# Designing a minibinder for N-acetylmuramoyl-L-alanine amidase

The target is a bacterial N-acetylmuramoyl-L-alanine amidase.

Target sequence: MDWEHETDKWPFVKAKHFNAIKDVRDVRLIVIHSMEAPEKGDTAEAVAKYFATTATEASAHLCVDNNSIIQCVLDNDVAWAAPGANHDGVHIELAGYAKQEEKEWLDAYSVLVLENAAEATAQYCLKYLIPIRHLTDAQLNVKSNRGIVSHAQVSKVFKKSTHTDPGSGFPWDHFMSRVLEKFNQRKKLLGLN

Starting binder: MSLDEIDYELVKSYQRLKRIIQELKDSGDDSEETRRLIRALEFPKKPLLFPILFVNEQIRKQS

Backbone model:
Amino acid sequence: MDWEHETDKWPFVKAKHFNAIKDVRDVRLIVIHSMEAPEKGDTAEAVAKYFATTATEASAHLCVDNNSIIQCVLDNDVAWAAPGANHDGVHIELAGYAKQEEKEWLDAYSVLVLENAAEATAQYCLKYLIPIRHLTDAQLNVKSNRGIVSHAQVSKVFKKSTHTDPGSGFPWDHFMSRVLEKFNQRKKLLGLN
Amino acid sequence: MSLDEIDYELVKSYQRLKRIIQELKDSGDDSEETRRLIRALEFPKKPLLFPILFVNEQIRKQS
Repeated sequence: MDWEHETDKWPFVKAKHFNAIKDVRDVRLIVIHSMEAPEKGDTAEAVAKYFATTATEASAHLCVDNNSIIQCVLDNDVAWAAPGANHDGVHIELAGYAKQEEKEWLDAYSVLVLENAAEATAQYCLKYLIPIRHLTDAQLNVKSNRGIVSHAQVSKVFKKSTHTDPGSGFPWDHFMSRVLEKFNQRKKLLGLN
Repeated sequence: MSLDEIDYELVKSYQRLKRIIQELKDSGDDSEETRRLIRALEFPKKPLLFPILFVNEQIRKQS
């Protein structure tokens, strides 16, 4: 029996900009972004539609809000999300703003965003065999290291952009604990020990 | 060899086998010879998940 885990099949709204990849892509990073978009029940759908229609050369794999996960780029394809980590990353856009303080990321809306993002992240960590850890900048800069990072770290380390999302208020300890719990729940469900 | 280096080598080995198997499946050749080759490659691939998941847990505990 295969020990591989595939992700859930999320609703798909195809982005305009991506690279189709025929070979199996070597994904080492899960990259967390904020959308810089209003915190509403339809925000993931609105941003997915933006990626589907925009002339701007941008996309992400997933758009996540308080009640939805929408896929915009297939897992094996390259999203145009964070120069320096497009080729080896899976990119998740969270409803919210980089300026948000920790308390705002943990309010009633955002805590549900983090639950959905952590579920998707856990599924990708199982699919791509990525250790559940938030990489330091030094670790990110070593190509054999695998883990979870922010868009801000990608920008800072590879110096190909100046993005700061999801911002210094992002509750990494909370998020990572939710990822770990959801990952362990899936491992147990699949009989992986 | 660090845990990160061990993880990298194990995951690369797993992914290389997975890629080869997938290419054989996608080739359109459904001969018994090709089916036997796929089975032979699947056999060493599946047990690699155990050490990979073990190493990943050790990496997490360090972070």

Every structure and every change in binding described here is computed, and none has been measured.

## K45D, L53I and S63K

What's the verdict on K45D, L53I and S63K together? Unfavourable, with weaker predicted binding than the starting design. In the binder's second helix, K45 forms a salt bridge with target E4, which an aspartate cannot make. I53 gives up leucine's contact with target L192 and only grazes K187, while K63, at the tail, leaves target R133. The binder also shifts, so the blame is hard to assign.

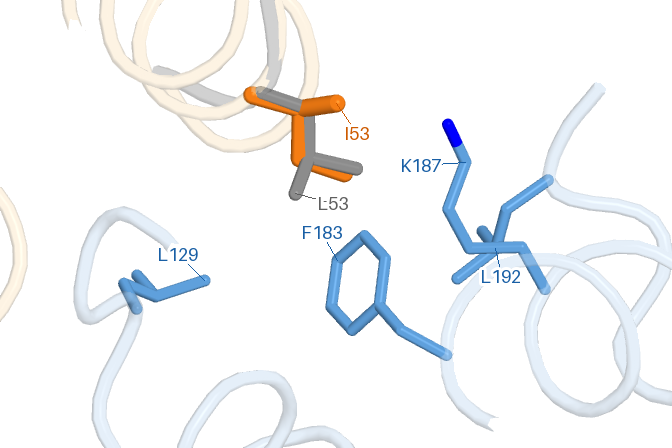
L53I beside target L129, F183, K187 and L192, with the old side chain gray, the new one orange and target residues blue. In every panel, a dashed line is a polar contact in that particular model; some don't hold up in repeat predictions, and the text doesn't count them.

## E42D, I59E and R60Q

Do E42D, I59E and R60Q help or harm? They harm predicted binding greatly, leaving no reliable bound arrangement. Binder E42 has no lasting contact to lose, but I59 rests on target P131 and R133, and R60 on I132 and L180. Putting a charge on a hydrophobic packing position such as 59 may be costly, though this mutant cannot separate the three effects.

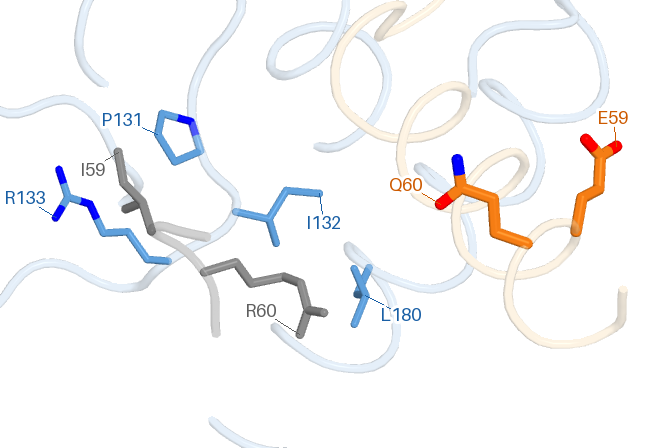
R60Q and I59E laid onto the earlier pose, near target P131, I132, R133 and L180.

## K18S

How does K18S compare with the starting design? It outperforms it in predicted affinity and becomes the current lead. Binder K18, in the first helix, lies against target E4, whereas the short serine makes no stable contact. Nearby, binder Q15 gains a hydrogen bond to target D26. Removing the long lysine may let the helix settle differently.

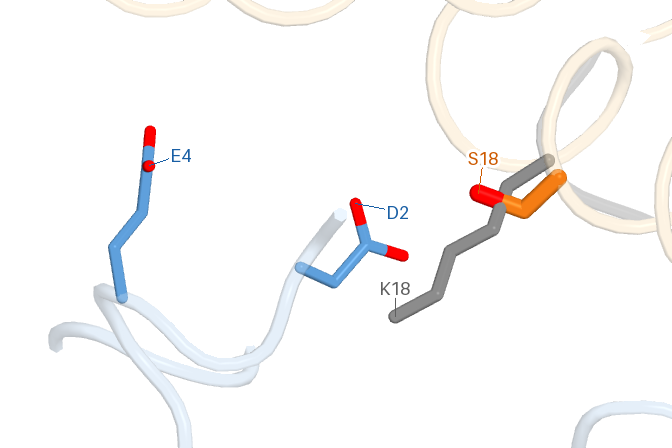
K18S near target D2 and E4.

## R60Y

True or false: R60Y would favour binding. False; it is predicted to disfavour binding strongly. Arginine reaches both I132 and L180 on the target, while tyrosine keeps only L180. A rigid ring may fit this spot less well than a flexible chain, and new contacts elsewhere, with target M1 and E4, do not compensate.

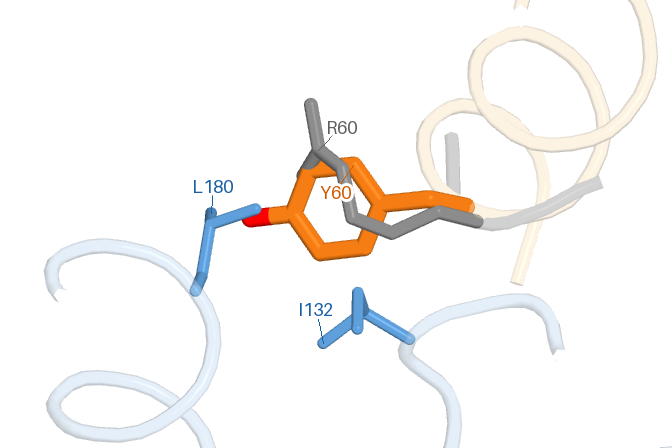
R60Y beside target I132 and L180.

## R60S

Is binding gained or reduced with R60S? Neither; the prediction is about unchanged, and the lead stays. Serine loses target L180 but still touches I132, and now hydrogen-bonds to its backbone. That bond plausibly makes up for the lost packing, so binder position 60 needs neither length nor positive charge.

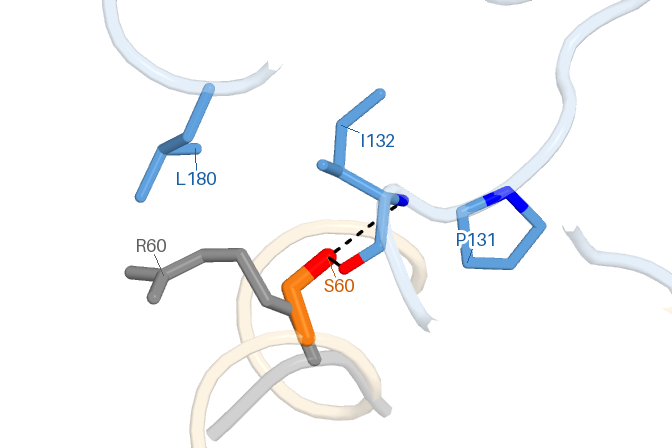
R60S near target P131, I132 and L180.

## Y14D

Is Y14D affinity-enhancing, affinity-reducing or neutral? Affinity-reducing, as modelled. The ring of Y14, in the binder's first helix, lies against target L129, which aspartate scarcely reaches. The likely cost is replacing a broad nonpolar surface with a small charged group next to a leucine.

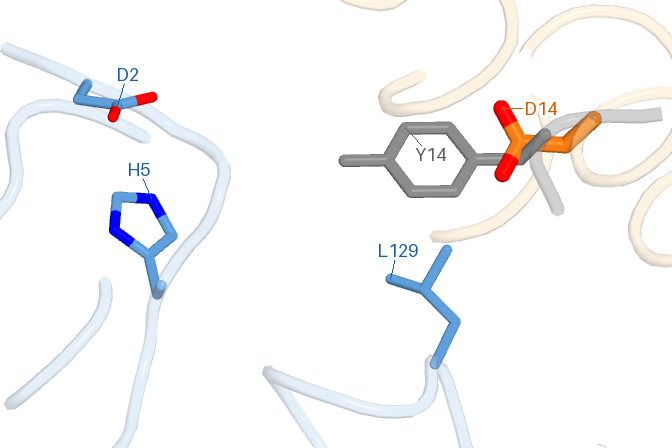
Y14D near target D2, H5 and L129.

## I52L and R60I

Where do I52L and R60I leave us? With much weaker predicted binding. Binder L52 still meets target L129, as isoleucine does. I60 holds I132 but loses L180, and cannot offer serine's side-chain hydrogen bond. Binder E57 even gains a salt bridge to target K187, so the contacts explain the size of the drop poorly, and either mutation could be responsible.

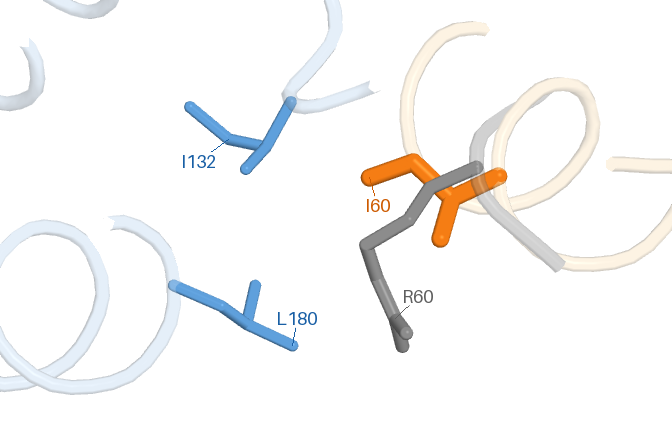
R60I beside target I132 and L180.

## V11L, I52V and R60L

Are V11L, I52V and R60L a help or a hindrance? A severe hindrance, by prediction, with no dependable placement on the target. In the lead, binder V11 and I52 press on target L129 from different helices. Enlarging one and shrinking the other may spoil that fit, but R60L also changes the residue facing target I132 and L180.

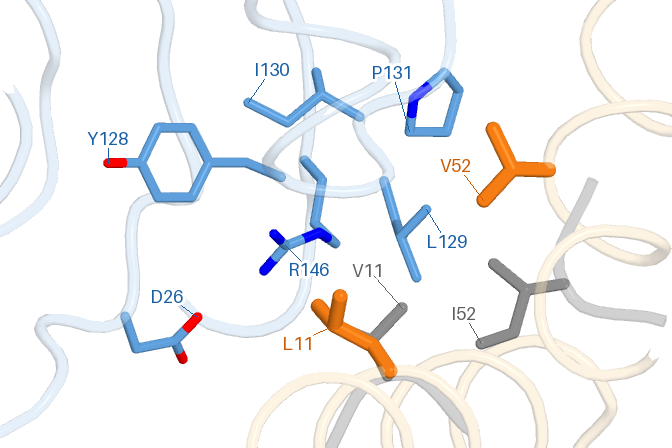
V11L and I52V near target L129, I130, P131 and R146.

## D7Y

How does D7Y measure up to the current lead? It matches it closely in predicted affinity and is not kept. Binder D7 only brushes target L129, P131 and R146. Tyrosine packs against all three and hydrogen-bonds to the backbone of L129, but binder N56 loses its own bond to that backbone. The mutant seems to trade one interaction for another.

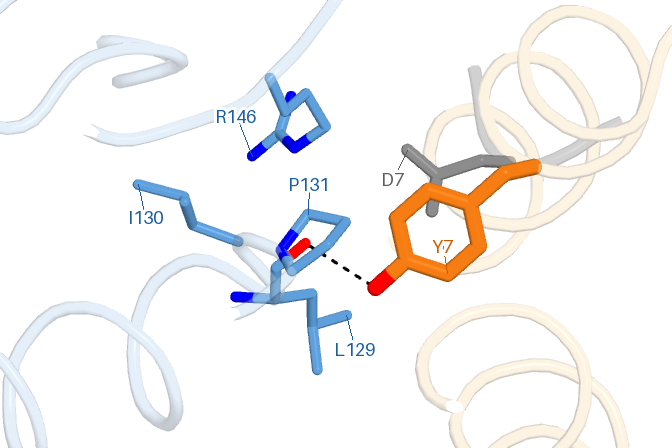
D7Y beside target L129, I130, P131 and R146.

## S13E, N56Q and R60S

True or false: S13E, N56Q and R60S together would favour binding. True, according to the prediction, and this mutant becomes the current lead. Binder position 13 stays off the target. Q56 preserves asparagine's hydrogen bond to the target L129 backbone and its packing on P131, while S60 bonds to the I132 backbone.

Elsewhere, binder Q22 picks up target M1 and the D2 backbone, and Q15 lets go of D26. Since R60S alone is about neutral, the gain probably involves one or both of the other mutations.

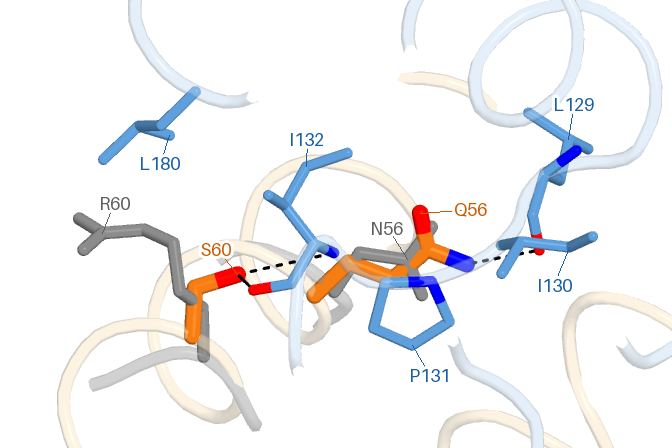
N56Q and R60S along target L129, I130, P131, I132 and L180.

## I52V

Does I52V gain binding or lose it? It loses a great deal in the prediction, and the complex can no longer be modelled with confidence. Binder I52 sits against target L129, and valine is just one carbon smaller. That reach appears essential, and this mutation could by itself account for the earlier result with V11L and R60L.

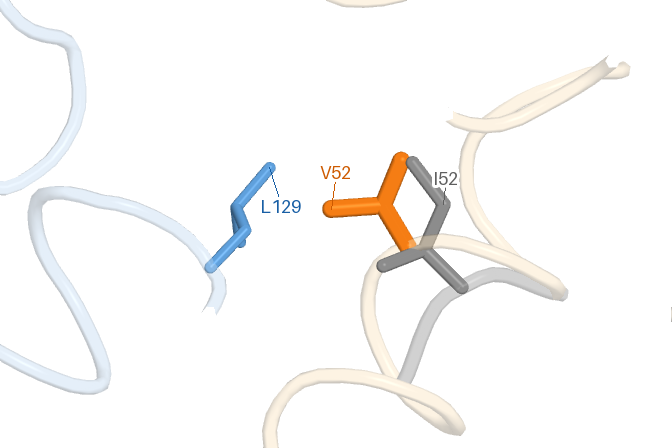
I52V laid onto the earlier pose, beside target L129.

## R19L and Q56L

How would you classify R19L with Q56L? As strongly affinity-reducing in the model. Binder L19 sits more firmly on target V24 than arginine does, and L56 lies along target L129, I130 and P131. But leucine's side chain cannot hydrogen-bond to the L129 backbone, and binder Q22 loses target M1 and D2. Extra hydrophobic contact seems a poor substitute, although neither mutation is tested alone.

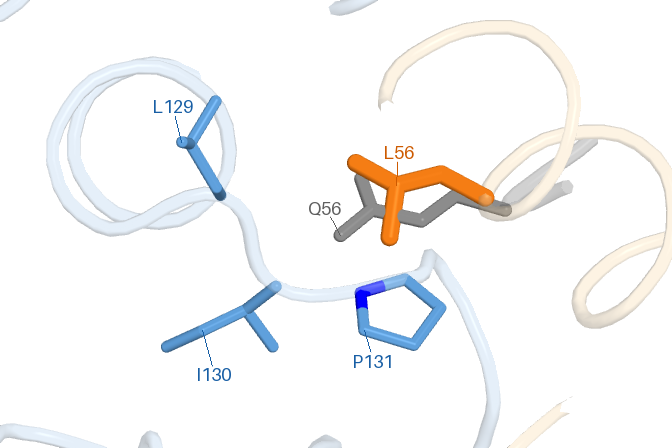
Q56L beside target L129, I130 and P131.

## K46M and I52V

What's the verdict on K46M with I52V? Very unfavourable for predicted binding, with no trustworthy pose. Binder K46 has no stable target contact in the lead, while I52 supplies packing on target L129. I52V alone does similar damage, so we learn little about methionine except that it brings no rescue.

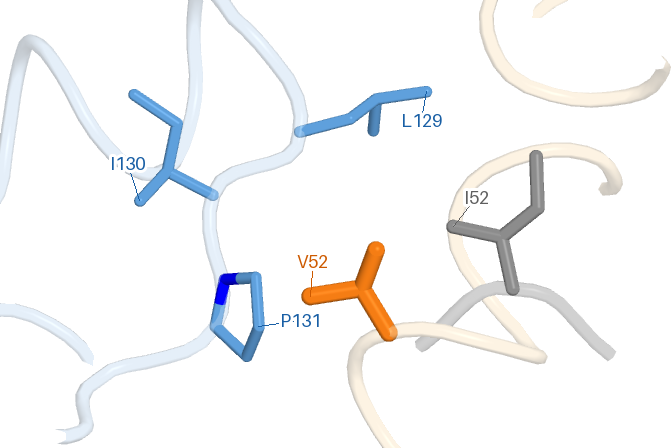
I52V near target L129, I130 and P131.

## R36K

Does R36K help or harm? Neither, really: predicted binding is about the same, and the lead stands. Both side chains are positive, and neither engages the target from this spot in the binder's second helix. Elsewhere, binder K25 gains a salt bridge to target D2 and binder Y14 loses a hydrogen bond to target E4, with no clear net effect.

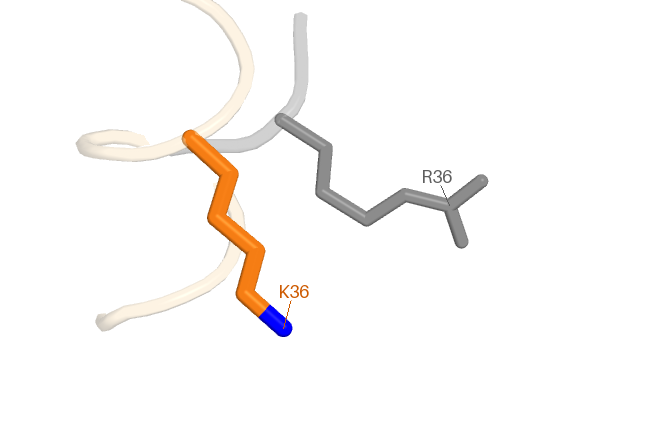
R36K, with no target residue close enough to be drawn.

## D7I and Y8Q

How does the mutant with D7I and Y8Q compare with the lead? It falls far short in predicted affinity. Binder I7 only skims target P131, losing aspartate's light touch on R146, and Q8 meets target S144 as tyrosine does. The more telling changes may be indirect: binder Q56 and Q22 lose their bonds to the target backbone at L129 and D2. Binder Q15 regains target D26, which is not enough.

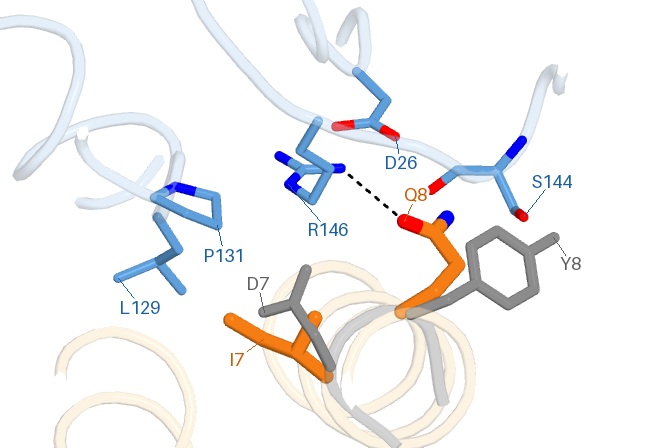
Y8Q and D7I near target P131, S144 and R146.

## Q22G, L53V and Q56N

True or false: Q22G, L53V and Q56N would favour binding. False; they are expected to weaken it greatly. Glycine removes binder Q22's contacts with target M1 and D2, and may loosen the first helix. Binder L53 lightly touches target L126, L129, F183, K187 and L192, but valine reaches only K187. N56 keeps the bond to the target L129 backbone, though binder V11 slips off that leucine. Any of the three mutations may contribute.

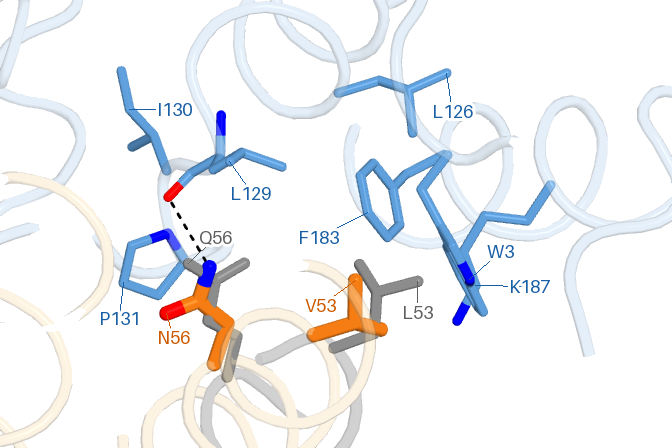
Q56N and L53V near target L126, L129, P131, F183 and K187.

## K46M and P51E

Is binding gained or reduced with K46M and P51E? Gained, by prediction, and both mutations are carried forward. Neither binder position holds a stable target contact before or after. Elsewhere, binder Q15 bonds to target D26 and binder F50 meets target L192, while binder Q22 loses the D2 backbone. Proline disrupts helical hydrogen bonding, so replacing it may steady the second helix, but the effect of P51E is not isolated.

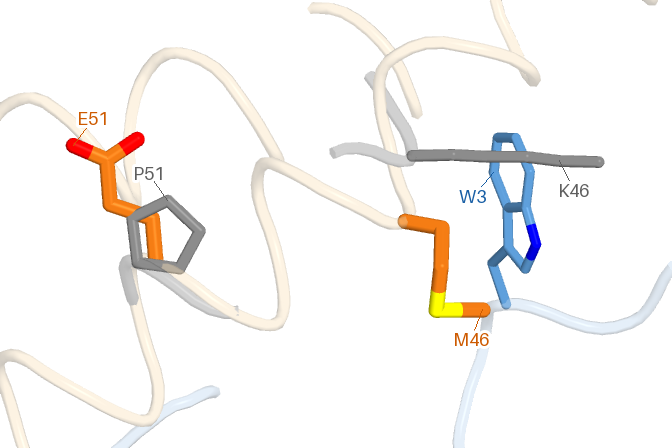
K46M and P51E, with target W3.

## L48V and I52V

Do L48V and I52V enhance affinity, reduce it or leave it alone? They sharply reduce predicted affinity, and no convincing complex emerges. Binder L48 has no lasting target contact, whereas I52 still rests on target L129. Shortening I52 is again the likely cause.

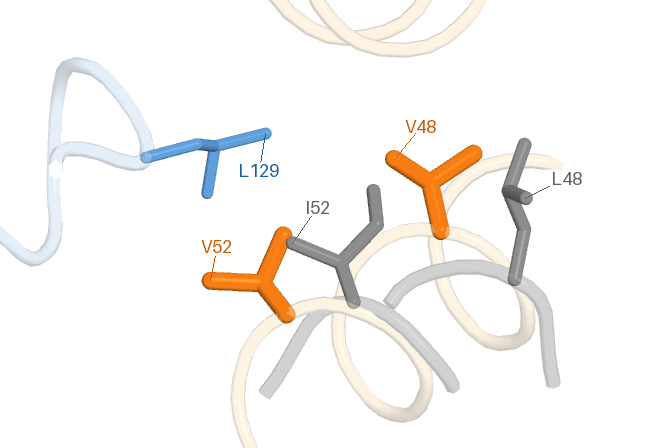
I52V and L48V, with target L129.

## What this target wants from a binder

The best design carries S13E, K18S, K46M, P51E, N56Q and R60S. Its modelled interface is confident, and its predicted binding is far better than the starting design's.

Final binder: MSLDEIDYELVKEYQRLSRIIQELKDSGDDSEETRRLIRALEFPKMPLLFEILFVQEQISKQS

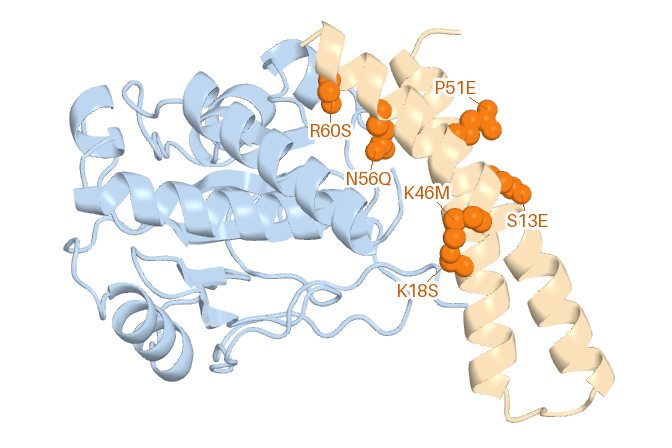
The final complex, with the target pale blue, the binder pale orange and the side chains that differ from the start as orange spheres.

The predictions favour a close hydrophobic fit around target L129, supplied by binder V11, Y14 and I52. The single mutants make the clearest case for keeping isoleucine at 52 and a large ring at 14.

Along the same target loop, they favour side chains that hydrogen-bond to the backbone: an amide at binder 56 for L129, and serine at 60 for I132, although arginine does about as well there. Between them, binder I59 covers target P131 and R133.

Around this core, binder D4 and K45 form salt bridges with target R133 and E4, and binder Y8, Q15, F50 and L53 meet target S144, D26, L192 and K187, respectively. None of these binder residues is mutated alone, so their importance is less certain. A small residue is preferred to lysine at binder 18, and changes away from the interface are worth exploring.

The predictions argue against valine at 52, aspartate at 14 and tyrosine at 60. On evidence from combined mutations only, they also discourage aliphatic residues at 56 or 60, branching next to the backbone at 53, and acids at 45 or 59. Added contacts do not by themselves mean better predicted binding, especially when an existing hydrogen bond to the target backbone is lost.